# Designing a minibinder for PTS sugar transporter subunit IIA

The target was PTS sugar transporter subunit IIA from Thermosulfuriphilus ammonigenes.

Target sequence: MRILDFIDKNCIVPKLKSRDKWAVFEELARIITNHRNDLRATEIVRVLTEREKLGSTGIGHGVAIPHGKMKGLDRLIICVARSDQGIDFEALDKQPVHLIFLILAPDDAAGLYLKLLARLSRLLKEPLFRERLMAAKDPEEILTIIQEADSEF

Starting binder sequence: SRKGMTEMERKIAELREDLRERLATKSDDEIKEWMWEQLPRYAPDLGDLEEFAEAVIDEFERRLKERRQ

The two are predicted to dock like this:
Amino acid sequence: MRILDFIDKNCIVPKLKSRDKWAVFEELARIITNHRNDLRATEIVRVLTEREKLGSTGIGHGVAIPHGKMKGLDRLIICVARSDQGIDFEALDKQPVHLIFLILAPDDAAGLYLKLLARLSRLLKEPLFRERLMAAKDPEEILTIIQEADSEF
Amino acid sequence: SRKGMTEMERKIAELREDLRERLATKSDDEIKEWMWEQLPRYAPDLGDLEEFAEAVIDEFERRLKERRQ
């Protein structure tokens, strides 16, 4: 299994329009439900918001990993989003967020979520990896960067 | 800095020990719910997040080995 195997290729957003975390959740929920007719944008926003209210998922170095558990989701999905301007995410290091890895997980996928979280954190700690993602021209390049940095687990 | 690097190593070791103690008192289901709810409060940056995730993985692996014995 690779991180790439869980990325929703239709939800790689190189240029977010939103400037705050709540608007980002609505923006990404619309993009997901544009091609996932089995999901509802209000439910995606609800589970992300409920989790975010427990404490910011802006974890430092310009990165956020917002996440939520969704009943009825058949498999874990990851959306990748980028903001050149930065998002006010109330991050723990008080810096704007530029890279977002949004995770929607089935109720019974805690083990898989944890393994993905560990791998994402390891990659995102590296400044070169973050810099390559910020320099990518399009979604295909973002996918290639992630594929090259990750290995099977 | 050399001092900063030593302080980071000490803080990581303290974090791992604290996590191990907290996890040891929890059921599997309690750990699963705890990790969803407490992640940013307990793991305030990428380094802490990786250590948090690894500590949880290590505890589940330890429990799995105990059940096989």

All structures and binding effects here were predicted, not measured, and may be mistaken.

## Mutant 1

The binder received two substitutions, Pro40 to Leu in helix 2 and Ile57 to Leu in helix 3. The proline had rested against target Arg51 and Gly55, and the isoleucine against target Leu114.

Predicted affinity increased greatly, making this mutant the baseline. Leu40 reached target Thr57, Ile59, His67 and Leu117, while Leu57 added target Gly111 and Lys115. Both probably buried more nonpolar surface.

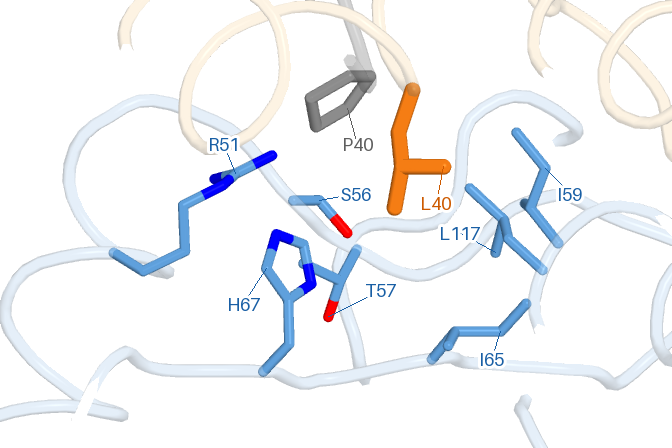
Pro40 to Leu near target Thr57, Ile59, His67 and Leu117, with the old side chain gray, the new one orange and the target blue. Only one of the repeated predictions is pictured each time, with dashes for its possible hydrogen bonds; the discussion ignores those that don't recur across predictions.

## Mutant 2

Binder Met35 to Gln was paired with Leu49 to Met. Met35 had covered target Ala110, Tyr113 and Leu114, and Leu49 had met target Leu117 and Ser121.

Predicted affinity decreased sharply, and the complex could not be modelled reliably. A polar amide may have suited the nonpolar patch poorly, or flexible methionine may have packed less firmly than leucine.

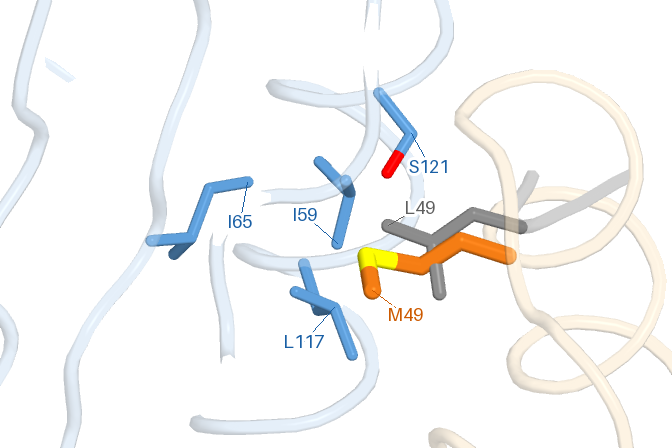
Leu49 to Met near target Leu117 and Ser121.

## Mutant 3

The binder substitutions were Glu37 to Asn, Leu40 to Phe and Val56 to Ile. Glu37 had touched target Leu54 and made a backbone hydrogen bond with target Arg51. Leu40 had occupied the target's Ile59 and His67 patch, and Val56 had contacted target Leu114.

An increase in predicted affinity carried all three forward. Phe40 kept leucine's partners and added target Ile65, suggesting a fuller fit. Asn37 lost the hydrogen bond but stayed on target Leu54, and Ile56 stayed on target Leu114.

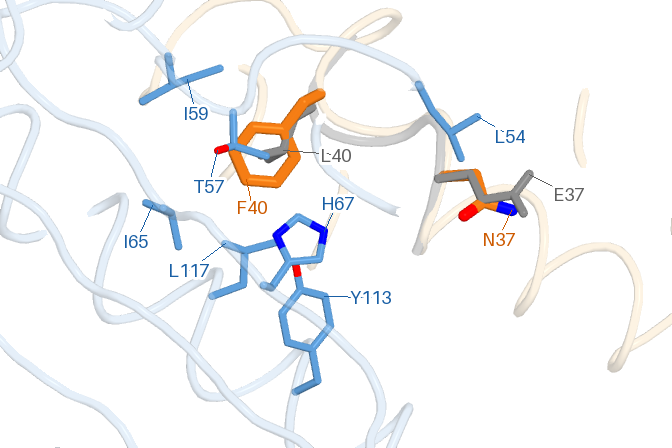
Leu40 to Phe and Glu37 to Asn near target Leu54, Ile59, Ile65 and His67.

## Mutant 4

This binder combined Lys32 to Asn, Leu46 to His and Ile56 to Val. Lys32 had touched target Ala110, and Ile56 target Leu114. Leu46, in helix 3, had nestled among target Ile59, His61, Val63, Ser121, Leu124 and Lys125.

Predicted affinity decreased steeply, with no dependable binding geometry. Earlier baselines had accommodated Val56, so a polar histidine in leucine's largely hydrophobic pocket was a likelier cause.

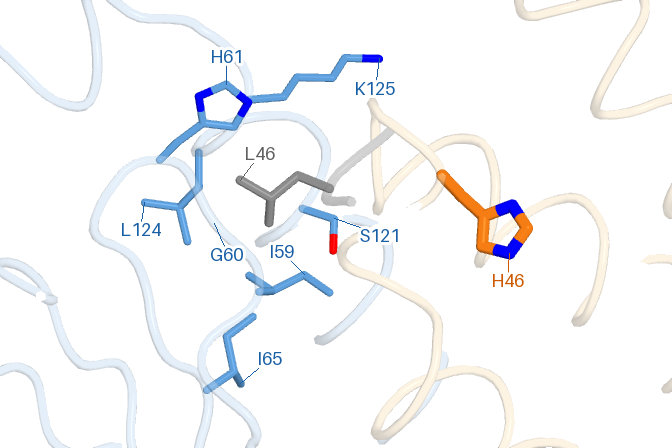
Leu46 to His, overlaid on the baseline pose, near target Ile59, His61 and Leu124.

## Mutant 5

Next came binder Asn37 to Asp, Asp45 to Met and Leu57 to Phe. Asn37 had contacted target Leu54, the loop residue Asp45 had grazed target Ile59, and Leu57 had lain against target Gly111, Leu114 and Lys115.

The decrease in predicted affinity was large, and the binder's placement uncertain. Phenylalanine may have been too bulky against the target helix.

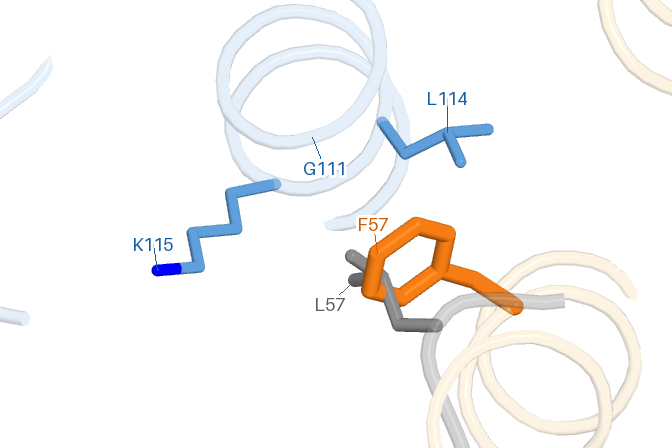
Leu57 to Phe, overlaid on the baseline pose, near target Gly111, Leu114 and Lys115.

## Mutant 6

Binder Trp36 to Leu accompanied Asn37 to Ser and Asp45 to Tyr. Trp36, in helix 2, had packed against target His67, Lys69, Ala105 and Tyr113, with backbone hydrogen bonds to target Arg51 and His67. Asn37 had touched target Leu54, and Asp45 had skimmed target Ile59.

Predicted affinity decreased markedly, and no trustworthy pose emerged. Leucine probably could not replace the broad indole ring.

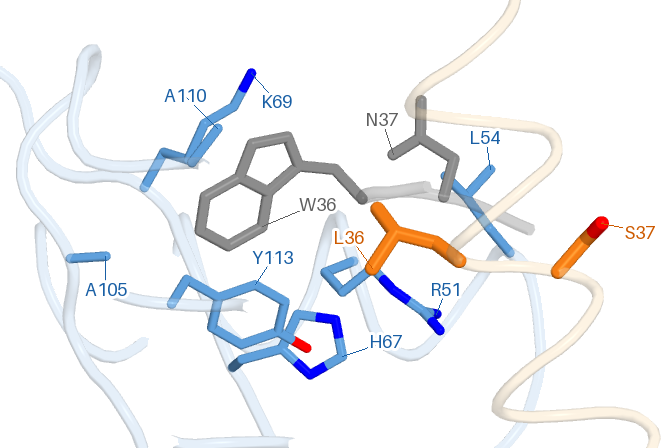
Trp36 to Leu and Asn37 to Ser, overlaid on the baseline pose, near target Leu54, His67 and Tyr113.

## Mutant 7

Two starting binder residues returned through Asn37 to Glu and Leu57 to Ile. Asn37 had met target Leu54, and Leu57 target Gly111, Leu114 and Lys115.

Predicted affinity decreased greatly. Glu37 still touched target Leu54, but Ile57 lost target Gly111. Isoleucine branches closer to the backbone and may have fitted less well, though this small contact change hardly explained so large an effect.

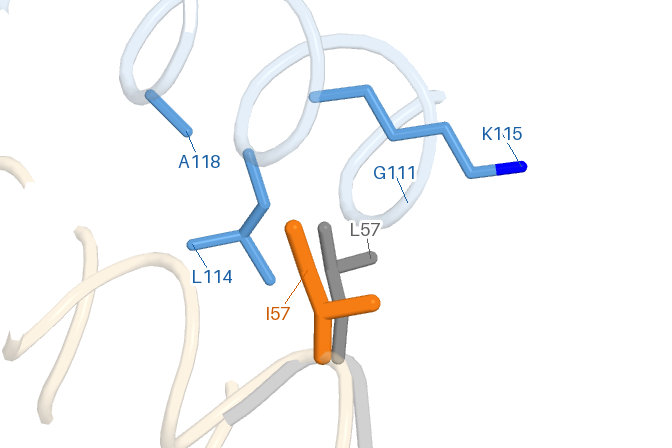
Leu57 to Ile near target Gly111, Leu114 and Lys115.

## Mutant 8

Binder helix 3 received Leu49 to Phe and Ala53 to Val. Leu49 had packed against target Ile59 and Leu117, and Ala53 against target Ala118.

A steep decrease in predicted affinity came with an unreliable model of the complex. Both side chains grew, and either could have crowded the closely packed helices.

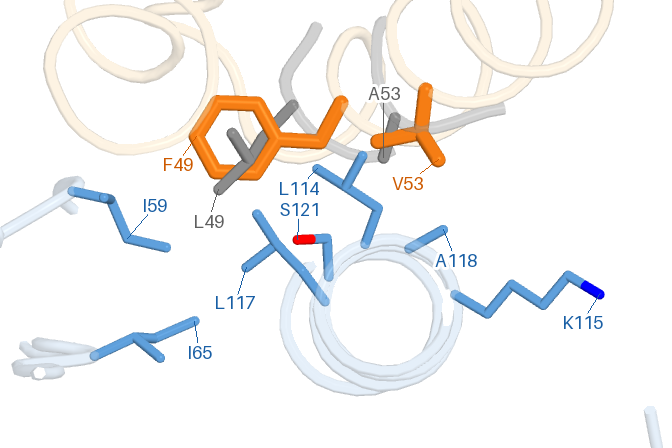
Leu49 to Phe and Ala53 to Val near target Ile59, Leu117 and Ala118.

## Mutant 9

The binder substitutions were Trp36 to Ile and Glu50 to Tyr. Trp36 had anchored on the target around His67 and Tyr113. Glu50 had touched target Ala118 and Arg122 and formed a salt bridge with target Lys125.

Predicted affinity decreased substantially. Ile36 contacted target Ala110, Tyr113 and Leu114, without tryptophan's hydrogen bonds or its packing on His67. Tyr50 added target Ser121 but gave up the salt bridge. Either loss could have mattered.

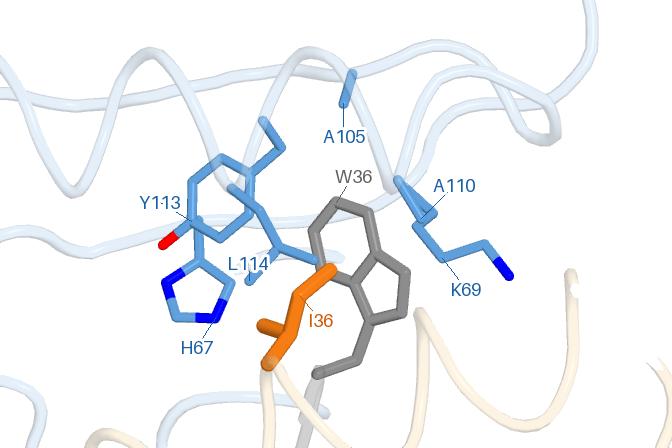
Trp36 to Ile near target His67, Ala110, Tyr113 and Leu114.

## Mutant 10

This binder carried Ala43 to Leu, Leu46 to Gln and Glu54 to Met. Ala43 and Glu54 had only brushed target Ile59 and Ala118, respectively, whereas Leu46 had filled the pocket between target Ile59 and Leu124.

Predicted affinity decreased sharply, leaving the binding mode unresolved. As with histidine, burying a polar group at position 46 was a plausible cause.

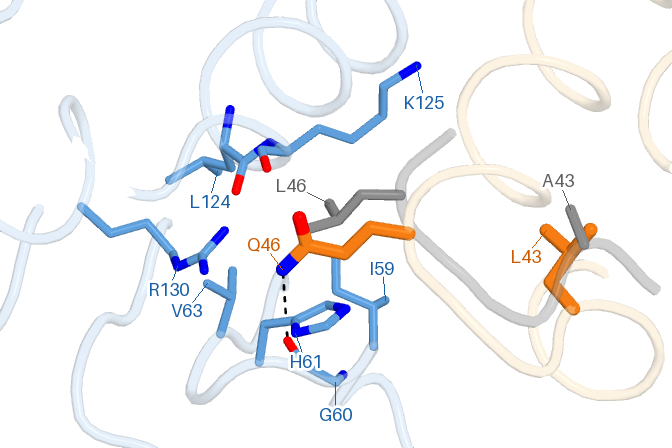
Leu46 to Gln and Ala43 to Leu near target Ile59, Val63 and Leu124.

## Mutant 11

Binder Trp36 to Phe was combined with Phe40 to Glu. The two original rings had flanked target His67, with Phe40 also covering target Thr57, Ile59, Ile65 and Leu117.

The result was a large decrease in predicted affinity. Phe36 kept only target Lys69 and Tyr113, and Glu40 traded its packing for a salt bridge with target Arg51. That charge pair apparently could not offset the lost packing and hydrogen bonds.

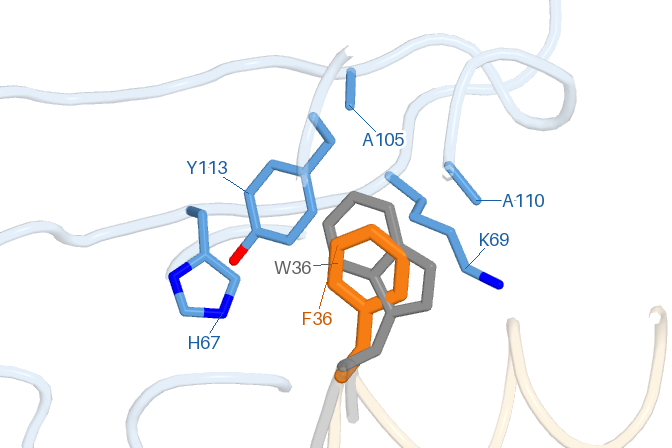
Trp36 to Phe near target His67, Lys69 and Tyr113.

## Mutant 12

The binder received Glu33 to Lys, Phe40 to Met and Glu50 to Phe. The glutamates had formed salt bridges with target Lys69 and Lys125, respectively, and Phe40 had covered the target's Ile59 and Ile65 patch.

Predicted affinity decreased greatly, and no pose was convincing. Removing both acids and placing a positive charge near target Lys69 probably spoiled the electrostatic match.

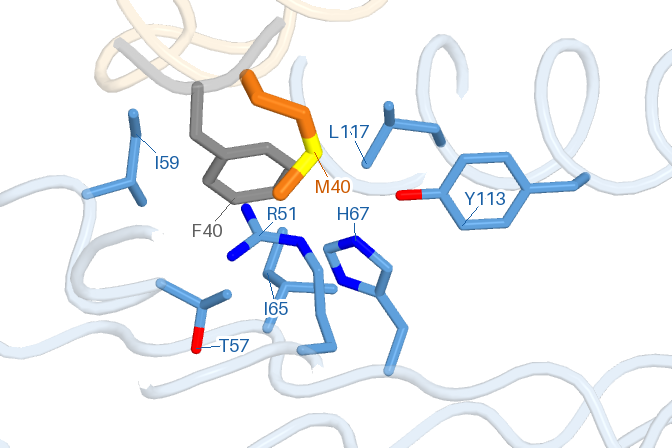
Phe40 to Met, overlaid on the baseline pose, near target Ile59, Ile65 and His67.

## Mutant 13

Binder Met35 to Ala came with Asp45 to Asn. Met35 had touched target Ala110, Tyr113 and Leu114, while Asp45 had grazed target Ile59.

Predicted affinity increased, and this mutant became the baseline. Ala35 retained only target Leu114, and Asn45 remained marginal, so the contacts did not explain the gain. Alanine's preference for helices or the loss of a loop charge may have helped.

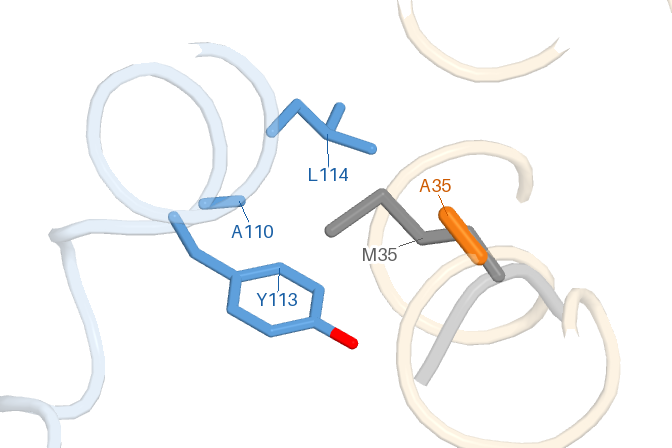
Met35 to Ala near target Ala110, Tyr113 and Leu114.

## Mutant 14

The binder substitutions were Arg22 to Met and Leu46 to Phe. Arg22, in helix 1, had no lasting target contact, and Leu46 had occupied the pocket lined by target Ile59, Val63 and Leu124.

Predicted affinity decreased. Phe46 kept all of leucine's partners and Met22 stayed off the interface, while binder Ala35 lost target Leu114. An indirect effect on helix packing was possible.

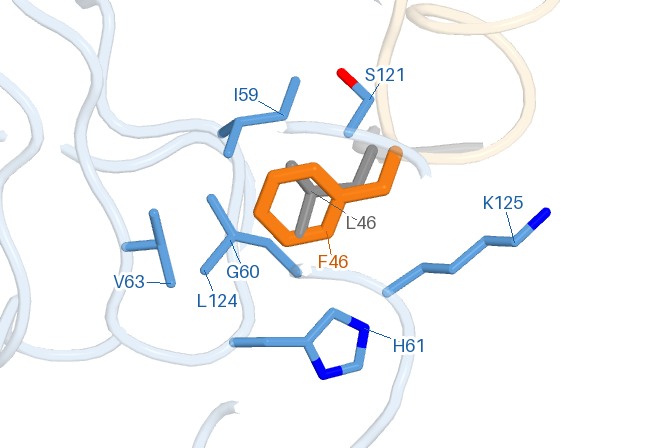
Leu46 to Phe near target Ile59, His61, Val63 and Leu124.

## Mutant 15

Binder Leu46 to Phe was paired here with Ala55 to Val. Leu46 had filled the same target pocket, and Ala55 had made no steady contact.

Predicted affinity was essentially unchanged, and the baseline stayed. Phe46 again preserved the pocket contacts, Val55 added none, and binder Glu50 gained a salt bridge with target Arg122. The pocket seemed to tolerate phenylalanine, hinting that Met22 contributed to the previous decrease.

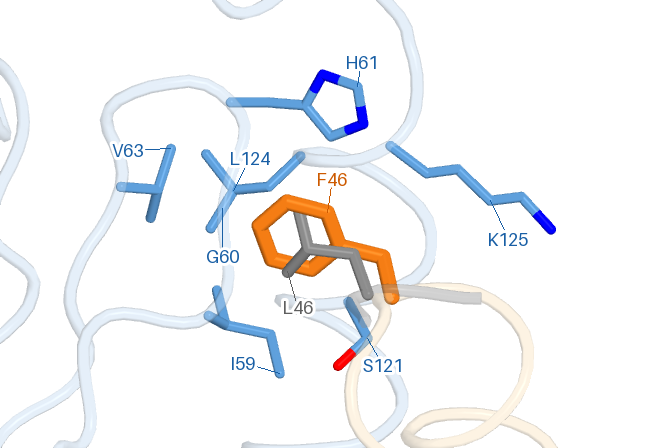
Leu46 to Phe among target Ile59, Val63, Ser121 and Leu124.

## Mutant 16

This binder combined Ala35 to Trp, Phe40 to Leu and Glu54 to Trp. Ala35 had touched target Leu114, Glu54 target Ala118, and Phe40 the target patch that included Ile65 and Leu117.

Predicted affinity decreased strongly. Trp35 added target Ala110 and Tyr113, and Trp54 stayed on target Ala118, but Leu40 lost target Ile65 and Leu117. Binder Leu46 and Leu49 also shed contacts, suggesting that the core fit had loosened.

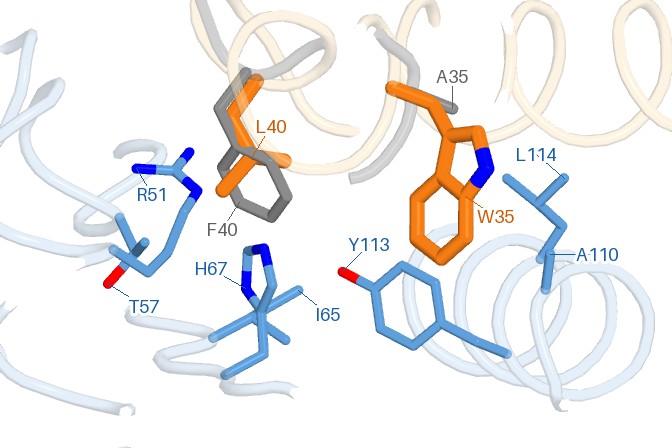
Phe40 to Leu and Ala35 to Trp near target Ile65, His67, Tyr113 and Leu114.

## Mutant 17

Binder Phe40 to Val accompanied Leu49 to Asp. Both original residues had packed against target Ile59 and Leu117.

Predicted affinity decreased drastically, with the binder's position in doubt. Valine probably left a gap, while aspartate brought charge to a hydrophobic surface.

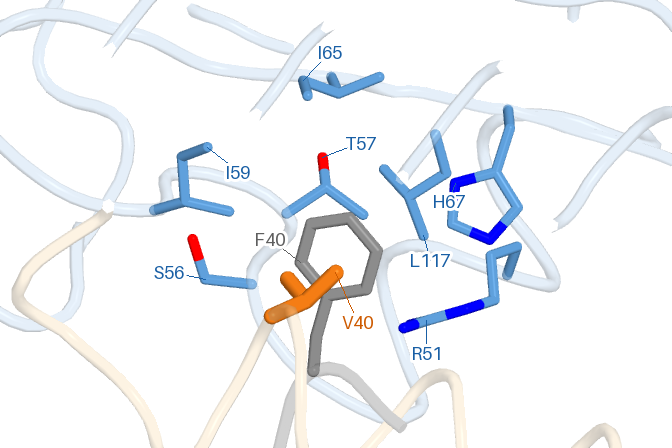
Phe40 to Val near target Ile59, Ile65, His67 and Leu117.

## Mutant 18

The binder received Lys32 to Leu, Leu49 to Trp and Leu57 to Asp. Lys32 had touched target Ala110, Leu49 target Ile59 and Leu117, and Leu57 target Gly111, Leu114 and Lys115.

A large decrease in predicted affinity followed, without a credible pose. Tryptophan may have overfilled its site, and aspartate could hardly replace leucine's nonpolar packing.

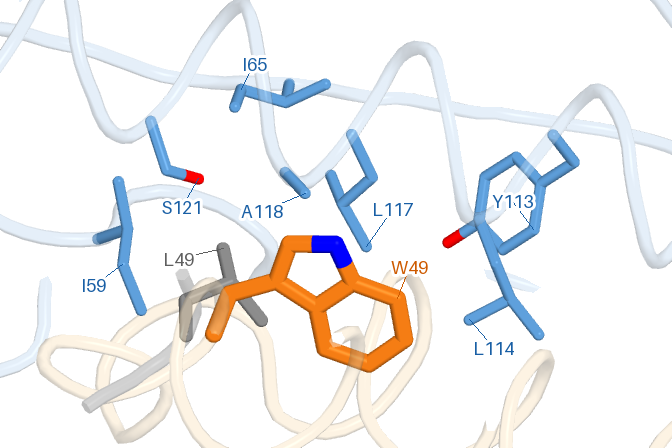
Leu49 to Trp, overlaid on the baseline pose, near target Ile59, Ile65 and Leu117.

## Mutant 19

Binder Phe40 to Asn was paired with Leu57 to Phe. Phe40 had covered the target's Ile59 and Ile65 patch, and Leu57 had rested beside target Gly111 and Leu114.

Predicted affinity decreased sharply, and the modelled complex was unreliable. Asparagine was probably too small and polar, and phenylalanine at 57 may again have been too bulky.

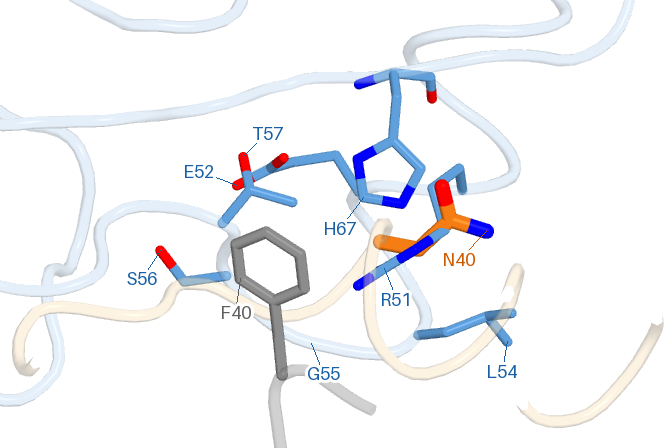
Phe40 to Asn near target Arg51, Thr57 and His67.

## What the target wants from a binder

Mutant 13 was the best design, with a confidently modelled interface and a large increase in predicted affinity over the start. It carried Ala35, Asn37, Phe40, Asn45, Ile56 and Leu57.

Final binder sequence: SRKGMTEMERKIAELREDLRERLATKSDDEIKEWAWNQLFRYAPNLGDLEEFAEAILDEFERRLKERRQ

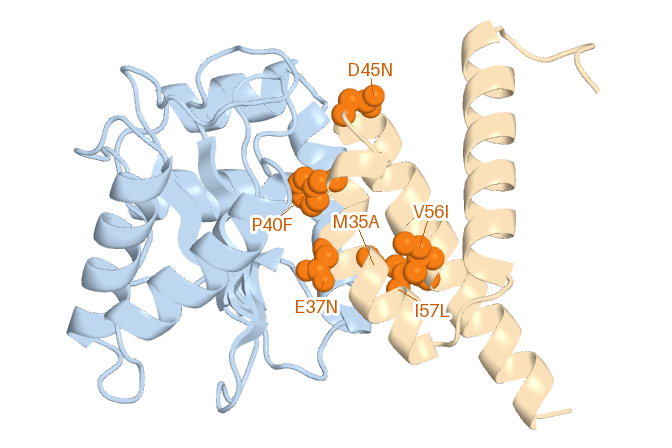
The final complex, with the target pale blue, the binder pale orange and the side chains that differ from the start as orange spheres.

Since substitutions always came in groups, individual preferences remained inferences. In binder helix 2, the predictions favored two large aromatics: Trp36 against target His67 and Tyr113, and Phe40 against target Ile59, Ile65 and Leu117. A small alanine sufficed at 35.

In binder helix 3, they favored leucine at 46 in the target's Ile59, Val63 and Leu124 pocket, where phenylalanine also seemed tolerable. They favored Leu49 on target Leu117, a small Ala53 opposite target Ala118, and Ile56 and Leu57 around target Leu114. At the edges, binder Glu33 and Glu50 complemented target Lys69 and Lys125.

The predictions argued against shrinking binder residue 36 or 40, placing polar or charged groups at 40, 46, 49 or 57, adding bulk at 49, 53 or 57, and removing the acids that faced the target's lysines.